# Fitting an antibody to a bacterial phage-related protein

A tryptophan sits on a strand of our target, a bacterial phage-related protein, where both chains of an antibody Fv reach it. Nearby helices add an aspartate, arginines and aromatic side chains to the site.

Target: MDAVPLNPERLRKLVWLVDSLDRLTGLPPAVRHKLGFALYQAQIGQKHESAKMLHGFAETVWQVRADDPGGTYRAVYVAQLGEAVYVLHVFQKKATSGIATPQRELDLIRQRLQLARKLAGN

Starting antibody: VH: QVQLQQSDAELVKPGASVKISCKASGYTFTLYSMHWVKQKPEQGLEWIGYIRPSEDTTKYNEKFKGKATLTADKSSSTAYMQLNSLTSEDSAVYFCKMGAIYYWGQGTTLTVSS VL: DIVMTQSQKFMSTSLGNRVSVTCKASQNIINLVAWFQQKPGQSPKTLIYSAITRFSGVPDRFTGSGSGTDFTLTINNVQSEDLAEYFCQQNYQLPLTFGGGTKLEIK

Nothing here is measured: the structures are computed, and each effect on binding reflects a prediction model's assessment of the interface.

H: and L: mark the antibody's heavy and light chains, numbered sequentially along each; unprefixed residues belong to the target. Each mutant is built from and compared with the reference, the best design so far.

## 1. What does L:Y92Q do?

L:Tyr92, in CDR-L3, lies against Arg32 and His33. It hydrogen bonds to His33 and, through its backbone, to Arg32.

Prediction: Binding is reduced, and the model cannot confidently place the antibody. Glutamine can hydrogen bond, but probably cannot replace the ring's broad packing surface.

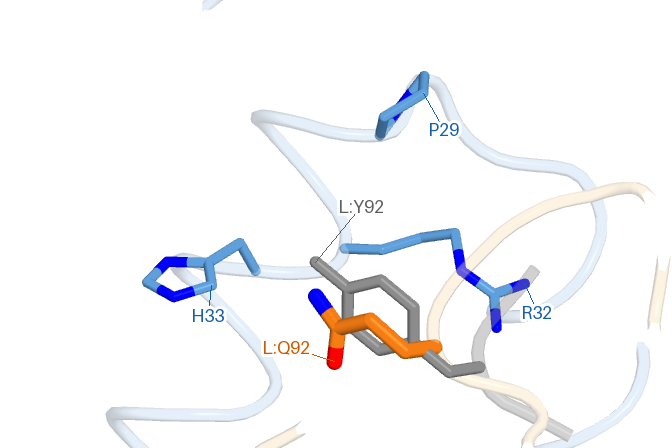
L:Y92Q near Arg32 and His33, with the old side chain gray, the new one orange and target residues blue. Here and below, any dashes link polar atoms that lie close in one sampled model; only those that persist from model to model count as bonds in the text.

## 2. How do H:G99P, L:S50Y and L:Y92S fare together?

H:Gly99 in CDR-H3 grazes Asp22. L:Ser50 in CDR-L2 touches Leu14 and hydrogen bonds to Trp16, while L:Tyr92 meets Arg32 and His33.

Prediction: The trio reduces binding, with no reliable pose. Proline may strain its loop, tyrosine may crowd Trp16, and serine removes a ring; any could be responsible.

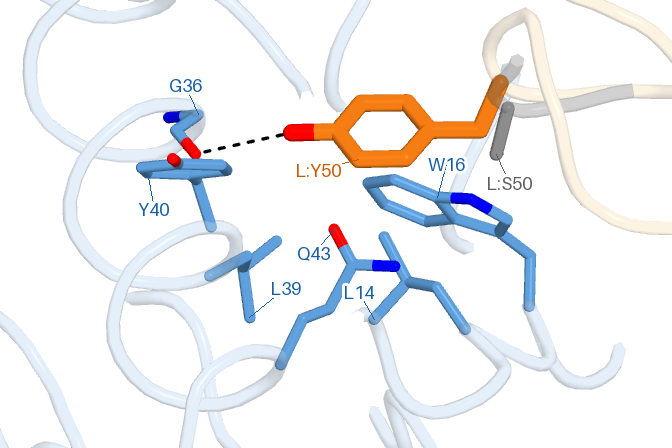
L:S50Y near Leu14 and Trp16.

## 3. What follows from H:L31I?

H:Leu31, in CDR-H1, rests on Val18 in a target loop.

Prediction: Binding is reduced, and placement is uncertain. Isoleucine is similarly hydrophobic but branches nearer the backbone, which may suit this loop poorly. The contacts offer no clear explanation.

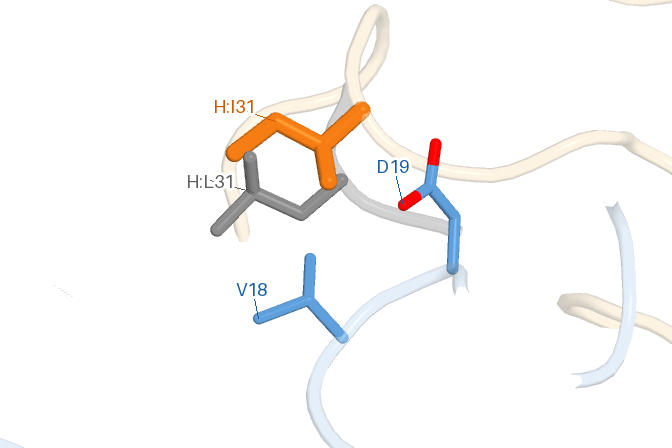
H:L31I near Val18 and Asp19.

## 4. How does H:S33K fare?

H:Ser33, in CDR-H1, hydrogen bonds to Asp22.

Prediction: Lysine reduces binding and yields no dependable pose. Its charge complements aspartate, but it may be too long for a gap that serine spans, and Arg23 nearby is also positive.

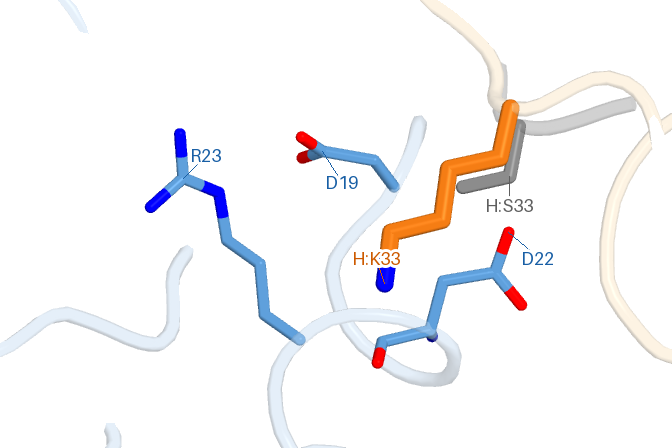
H:S33K near Asp19, Asp22 and Arg23.

## 5. What happens with L:T53H?

L:Thr53, in CDR-L2, leans on Lys13 and hydrogen bonds to the Leu14 backbone.

Prediction: Binding is reduced, leaving the arrangement unresolved. A bulkier ring may be unable to approach the target's backbone so closely.

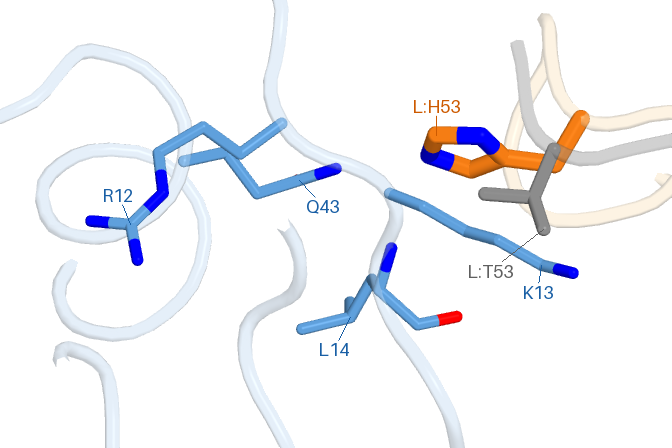
L:T53H near Lys13 and Leu14.

## 6. What do H:E55L, L:I30N and L:S50K do?

H:Glu55 in CDR-H2 forms a salt bridge with Arg23. L:Ile30 in CDR-L1 covers a helical patch of His33, Gly36, Phe37 and Tyr40. L:Ser50 meets Leu14 and Trp16.

Prediction: This combination reduces binding, and no convincing pose emerges. Losing the salt bridge or putting polar groups against hydrophobic surfaces could each be costly.

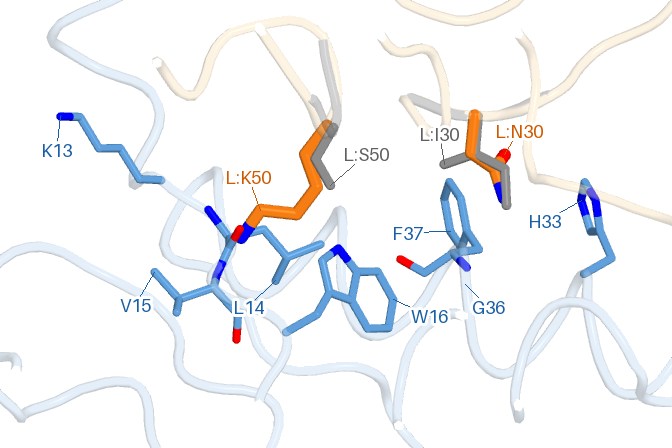
L:I30N and L:S50K, overlaid on the reference's pose, near Leu14, Trp16, His33 and Phe37.

## 7. What about H:S33D, L:I30A and L:L94R?

H:Ser33 bonds to Asp22, L:Ile30 covers the Phe37 patch, and L:Leu94 in CDR-L3 touches Thr25.

Prediction: Binding is reduced, without a trustworthy complex. The new aspartate may repel Asp22, alanine offers less packing surface, and arginine puts charge at a nonpolar contact. Their effects cannot be separated.

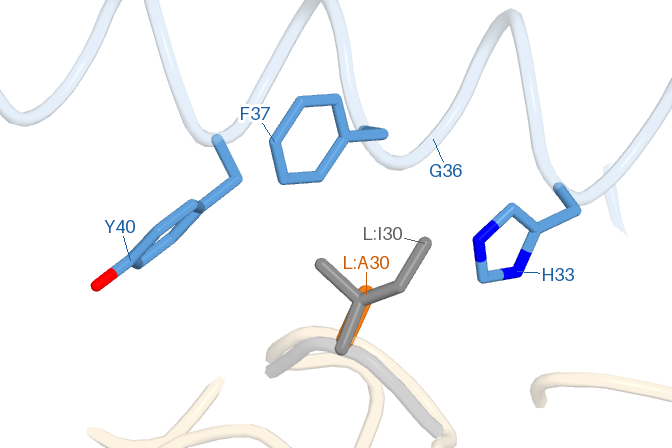
L:I30A, overlaid on the reference's pose, near His33, Gly36, Phe37 and Tyr40.

## 8. What is the effect of H:Y102N?

H:Tyr102, in CDR-H3, hydrogen bonds to the Trp16 backbone.

Prediction: The mutant shows reduced binding and no settled pose. Asparagine is polar too, but probably too short to reach that backbone.

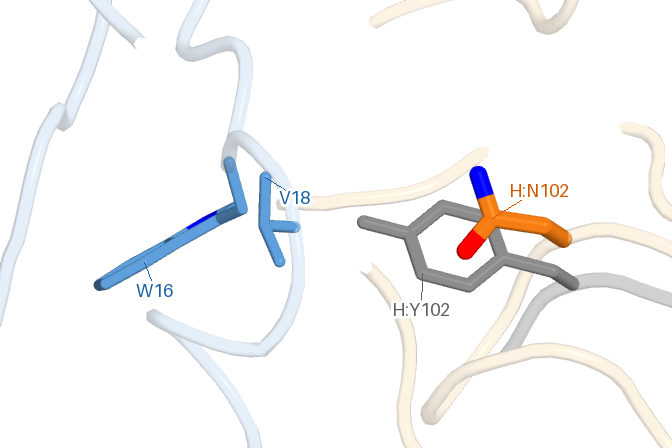
H:Y102N near Trp16 and Val18.

## 9. What does H:S33N do?

H:Ser33 offers Asp22 a hydrogen bond from its small hydroxyl group.

Prediction: Binding is improved, and this mutant becomes the reference. H:Asn33 keeps the hydrogen bond and also packs against Asp22. A compact, neutral amide seems to fill the space without lysine's length or aspartate's repulsion.

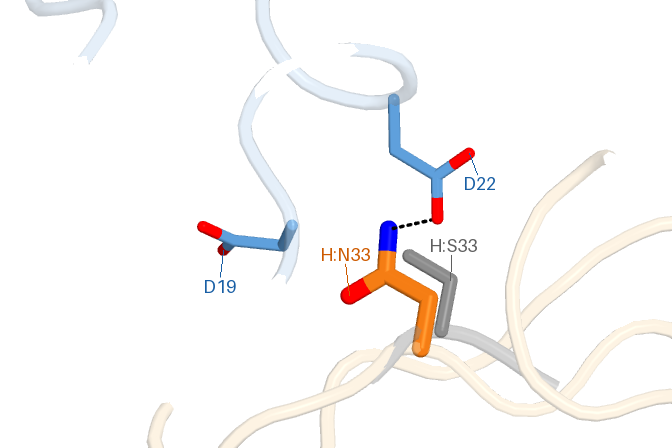
H:S33N near Asp19 and Asp22.

## 10. How does L:N91Y fare?

In the new reference, L:Asn91 in CDR-L3 touches Leu21, and its backbone hydrogen bonds to Thr25.

Prediction: Binding is sharply reduced, and the model loses confidence in the pose. Although Leu21 is hydrophobic, the space beside it may not accommodate a rigid ring.

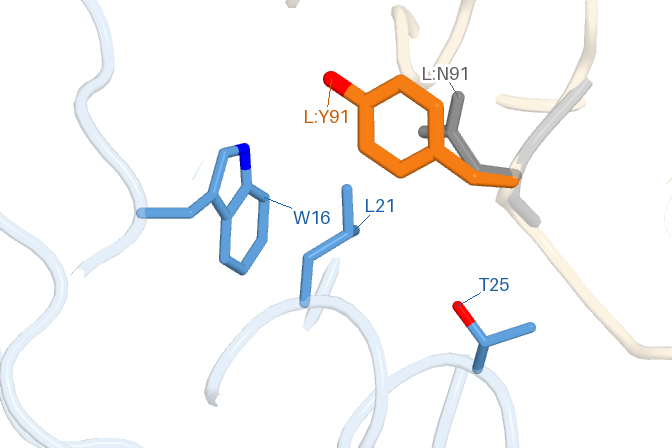
L:N91Y, overlaid on the reference's pose, near Trp16, Leu21 and Thr25.

## 11. What does L:Y92S do alone?

L:Tyr92 still packs and hydrogen bonds against Arg32 and His33.

Prediction: Serine greatly reduces binding, with no credible placement. Together with the glutamine result, this suggests that a polar group needs the ring's reach and surface here.

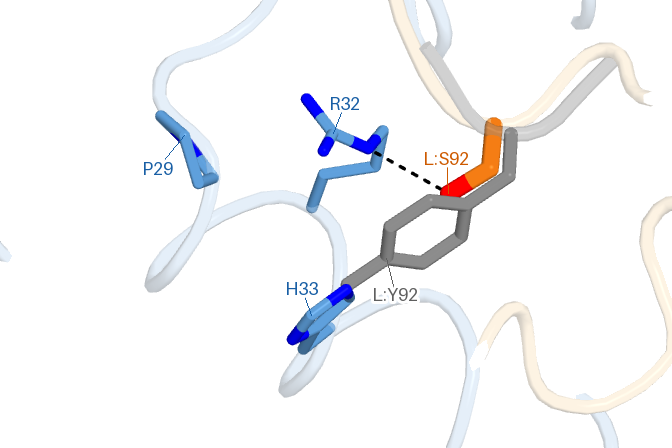
L:Y92S near Arg32 and His33.

## 12. What happens with L:I30H?

L:Ile30 lies across His33, Gly36, Phe37 and Tyr40.

Prediction: Binding is strongly reduced, and the pose is uncertain. Glycine leaves a shallow hollow on the helix, which isoleucine probably fills better than a flat, polar ring.

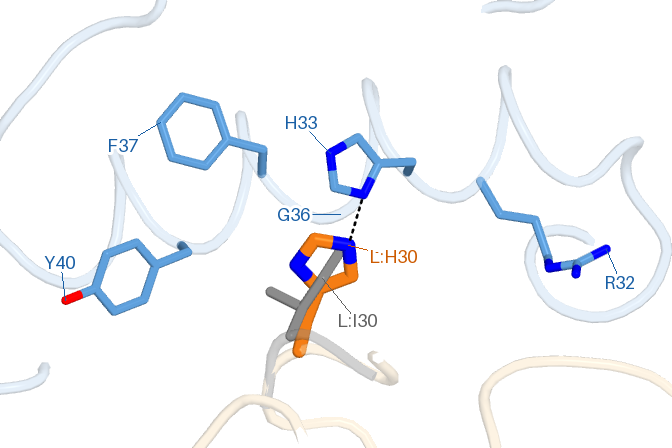
L:I30H near His33, Gly36, Phe37 and Tyr40.

## 13. How do H:L31D, H:A100S and L:A51M combine?

H:Leu31 rests on Val18. H:Ala100 in CDR-H3 touches Leu21 and bonds to Asp22 through its backbone. L:Ala51 in CDR-L2 has no consistent target contact.

Prediction: Binding is greatly improved, so all three changes enter the reference. H:Ser100 loses the Leu21 contact but keeps the backbone bond and adds a side-chain hydrogen bond to Asp22. H:Asp31 still touches Val18, L:Met51 brushes Leu11, and L:Ile52 now reaches Lys13. The hydroxyl is a plausible contributor, since carboxylates readily accept hydrogen bonds, but no mutant isolates it.

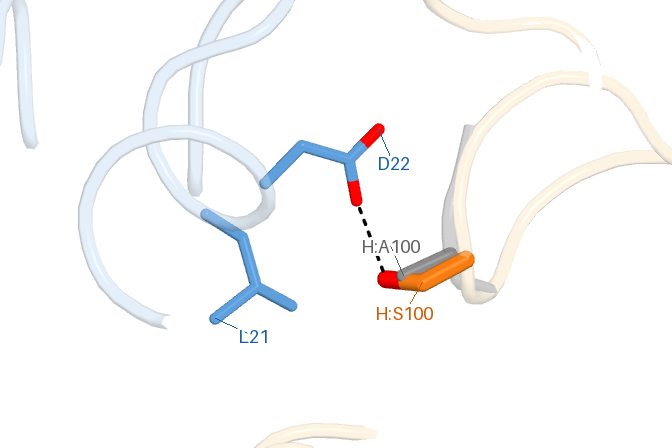
H:A100S near Leu21 and Asp22.

## 14. What comes of H:Y32L, L:I30V and L:S50V?

H:Tyr32 in CDR-H1 lies against Val18, L:Ile30 covers the Phe37 patch, and L:Ser50 touches Leu14 and bonds to Trp16.

Prediction: Together they reduce binding substantially and leave no reliable pose. The first two shrink packing side chains, while the third removes a hydrogen-bonding hydroxyl. The blame may be shared.

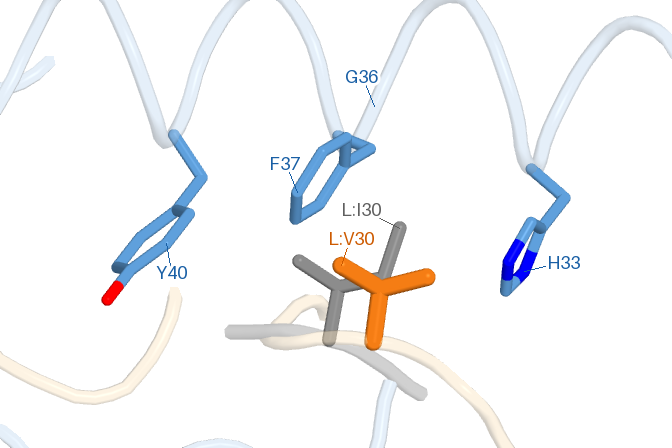
L:I30V near His33, Gly36, Phe37 and Tyr40.

## 15. What does L:N91Q do?

L:Asn91 touches Leu21 and makes a backbone hydrogen bond to Thr25.

Prediction: Glutamine improves binding and joins the reference. L:Gln91 keeps the Leu21 contact but loses the Thr25 bond, while H:Ile101 gains packing on Trp16. A slightly longer, flexible side chain may let neighboring loops settle where tyrosine would crowd them.

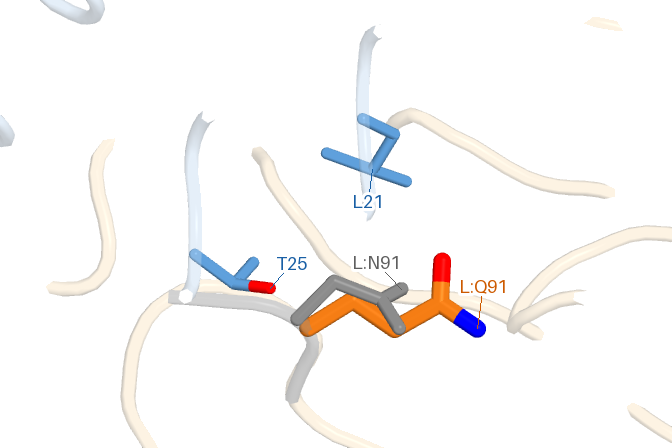
L:N91Q near Leu21 and Thr25.

## 16. How do H:T28I, L:T53N and L:Q91N fare?

H:Thr28 in CDR-H1 has no lasting target contact. L:Thr53 meets Lys13 and the Leu14 backbone, and L:Gln91 touches Leu21.

Prediction: Binding is markedly reduced. H:Ile28 makes no steady contact either, L:Asn53 keeps threonine's contacts, and L:Asn91 regains the Thr25 bond. However, H:Ile101 no longer packs on Trp16, nor L:Ser50 on Leu14. Undoing the glutamine probably explains part of the decline, though the other changes may contribute.

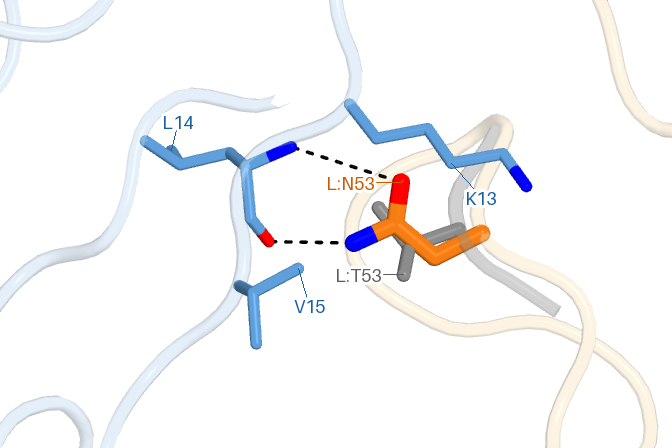
L:T53N near Lys13, Leu14 and Val15.

## What the predictions favor

The best design is mutant 15, carrying H:L31D, H:S33N, H:A100S, L:A51M and L:N91Q. Its interface is confidently modelled, and predicted binding is greatly improved over the start.

Final antibody: VH: QVQLQQSDAELVKPGASVKISCKASGYTFTDYNMHWVKQKPEQGLEWIGYIRPSEDTTKYNEKFKGKATLTADKSSSTAYMQLNSLTSEDSAVYFCKMGSIYYWGQGTTLTVSS VL: DIVMTQSQKFMSTSLGNRVSVTCKASQNIINLVAWFQQKPGQSPKTLIYSMITRFSGVPDRFTGSGSGTDFTLTINNVQSEDLAEYFCQQQYQLPLTFGGGTKLEIK

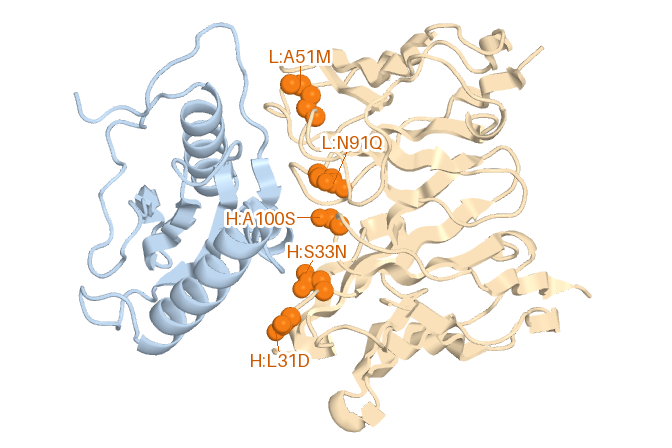
The final complex, with the target pale blue, the antibody pale orange and changed side chains as orange spheres.

Around Asp22, the predictions favor compact, neutral polar side chains. H:His35 and H:Ser100 hydrogen bond to it, while H:Asn33 retains its packing but no longer shows its hydrogen bond in the final model. Next door, acidic H:Glu55 pairs with Arg23.

Around Trp16 and Leu21, they favor close packing from H:Ile101, L:Leu32, L:Tyr49 and flexible L:Gln91. Small L:Ser50 bonds to Trp16, while long H:Tyr102 and short L:Thr53 reach the strand's backbone. On the helix from Arg32 to Tyr40, they favor hydrophobic L:Ile30 and aromatic L:Tyr92.

The predictions argue against lysine at H:33, the rings tried at L:30, L:53 and L:91, smaller polar replacements for L:Tyr92 or H:Tyr102, and isoleucine at H:31. Aspartate at H:33 and replacements for L:Ser50 also look unpromising, though they appear only alongside other changes.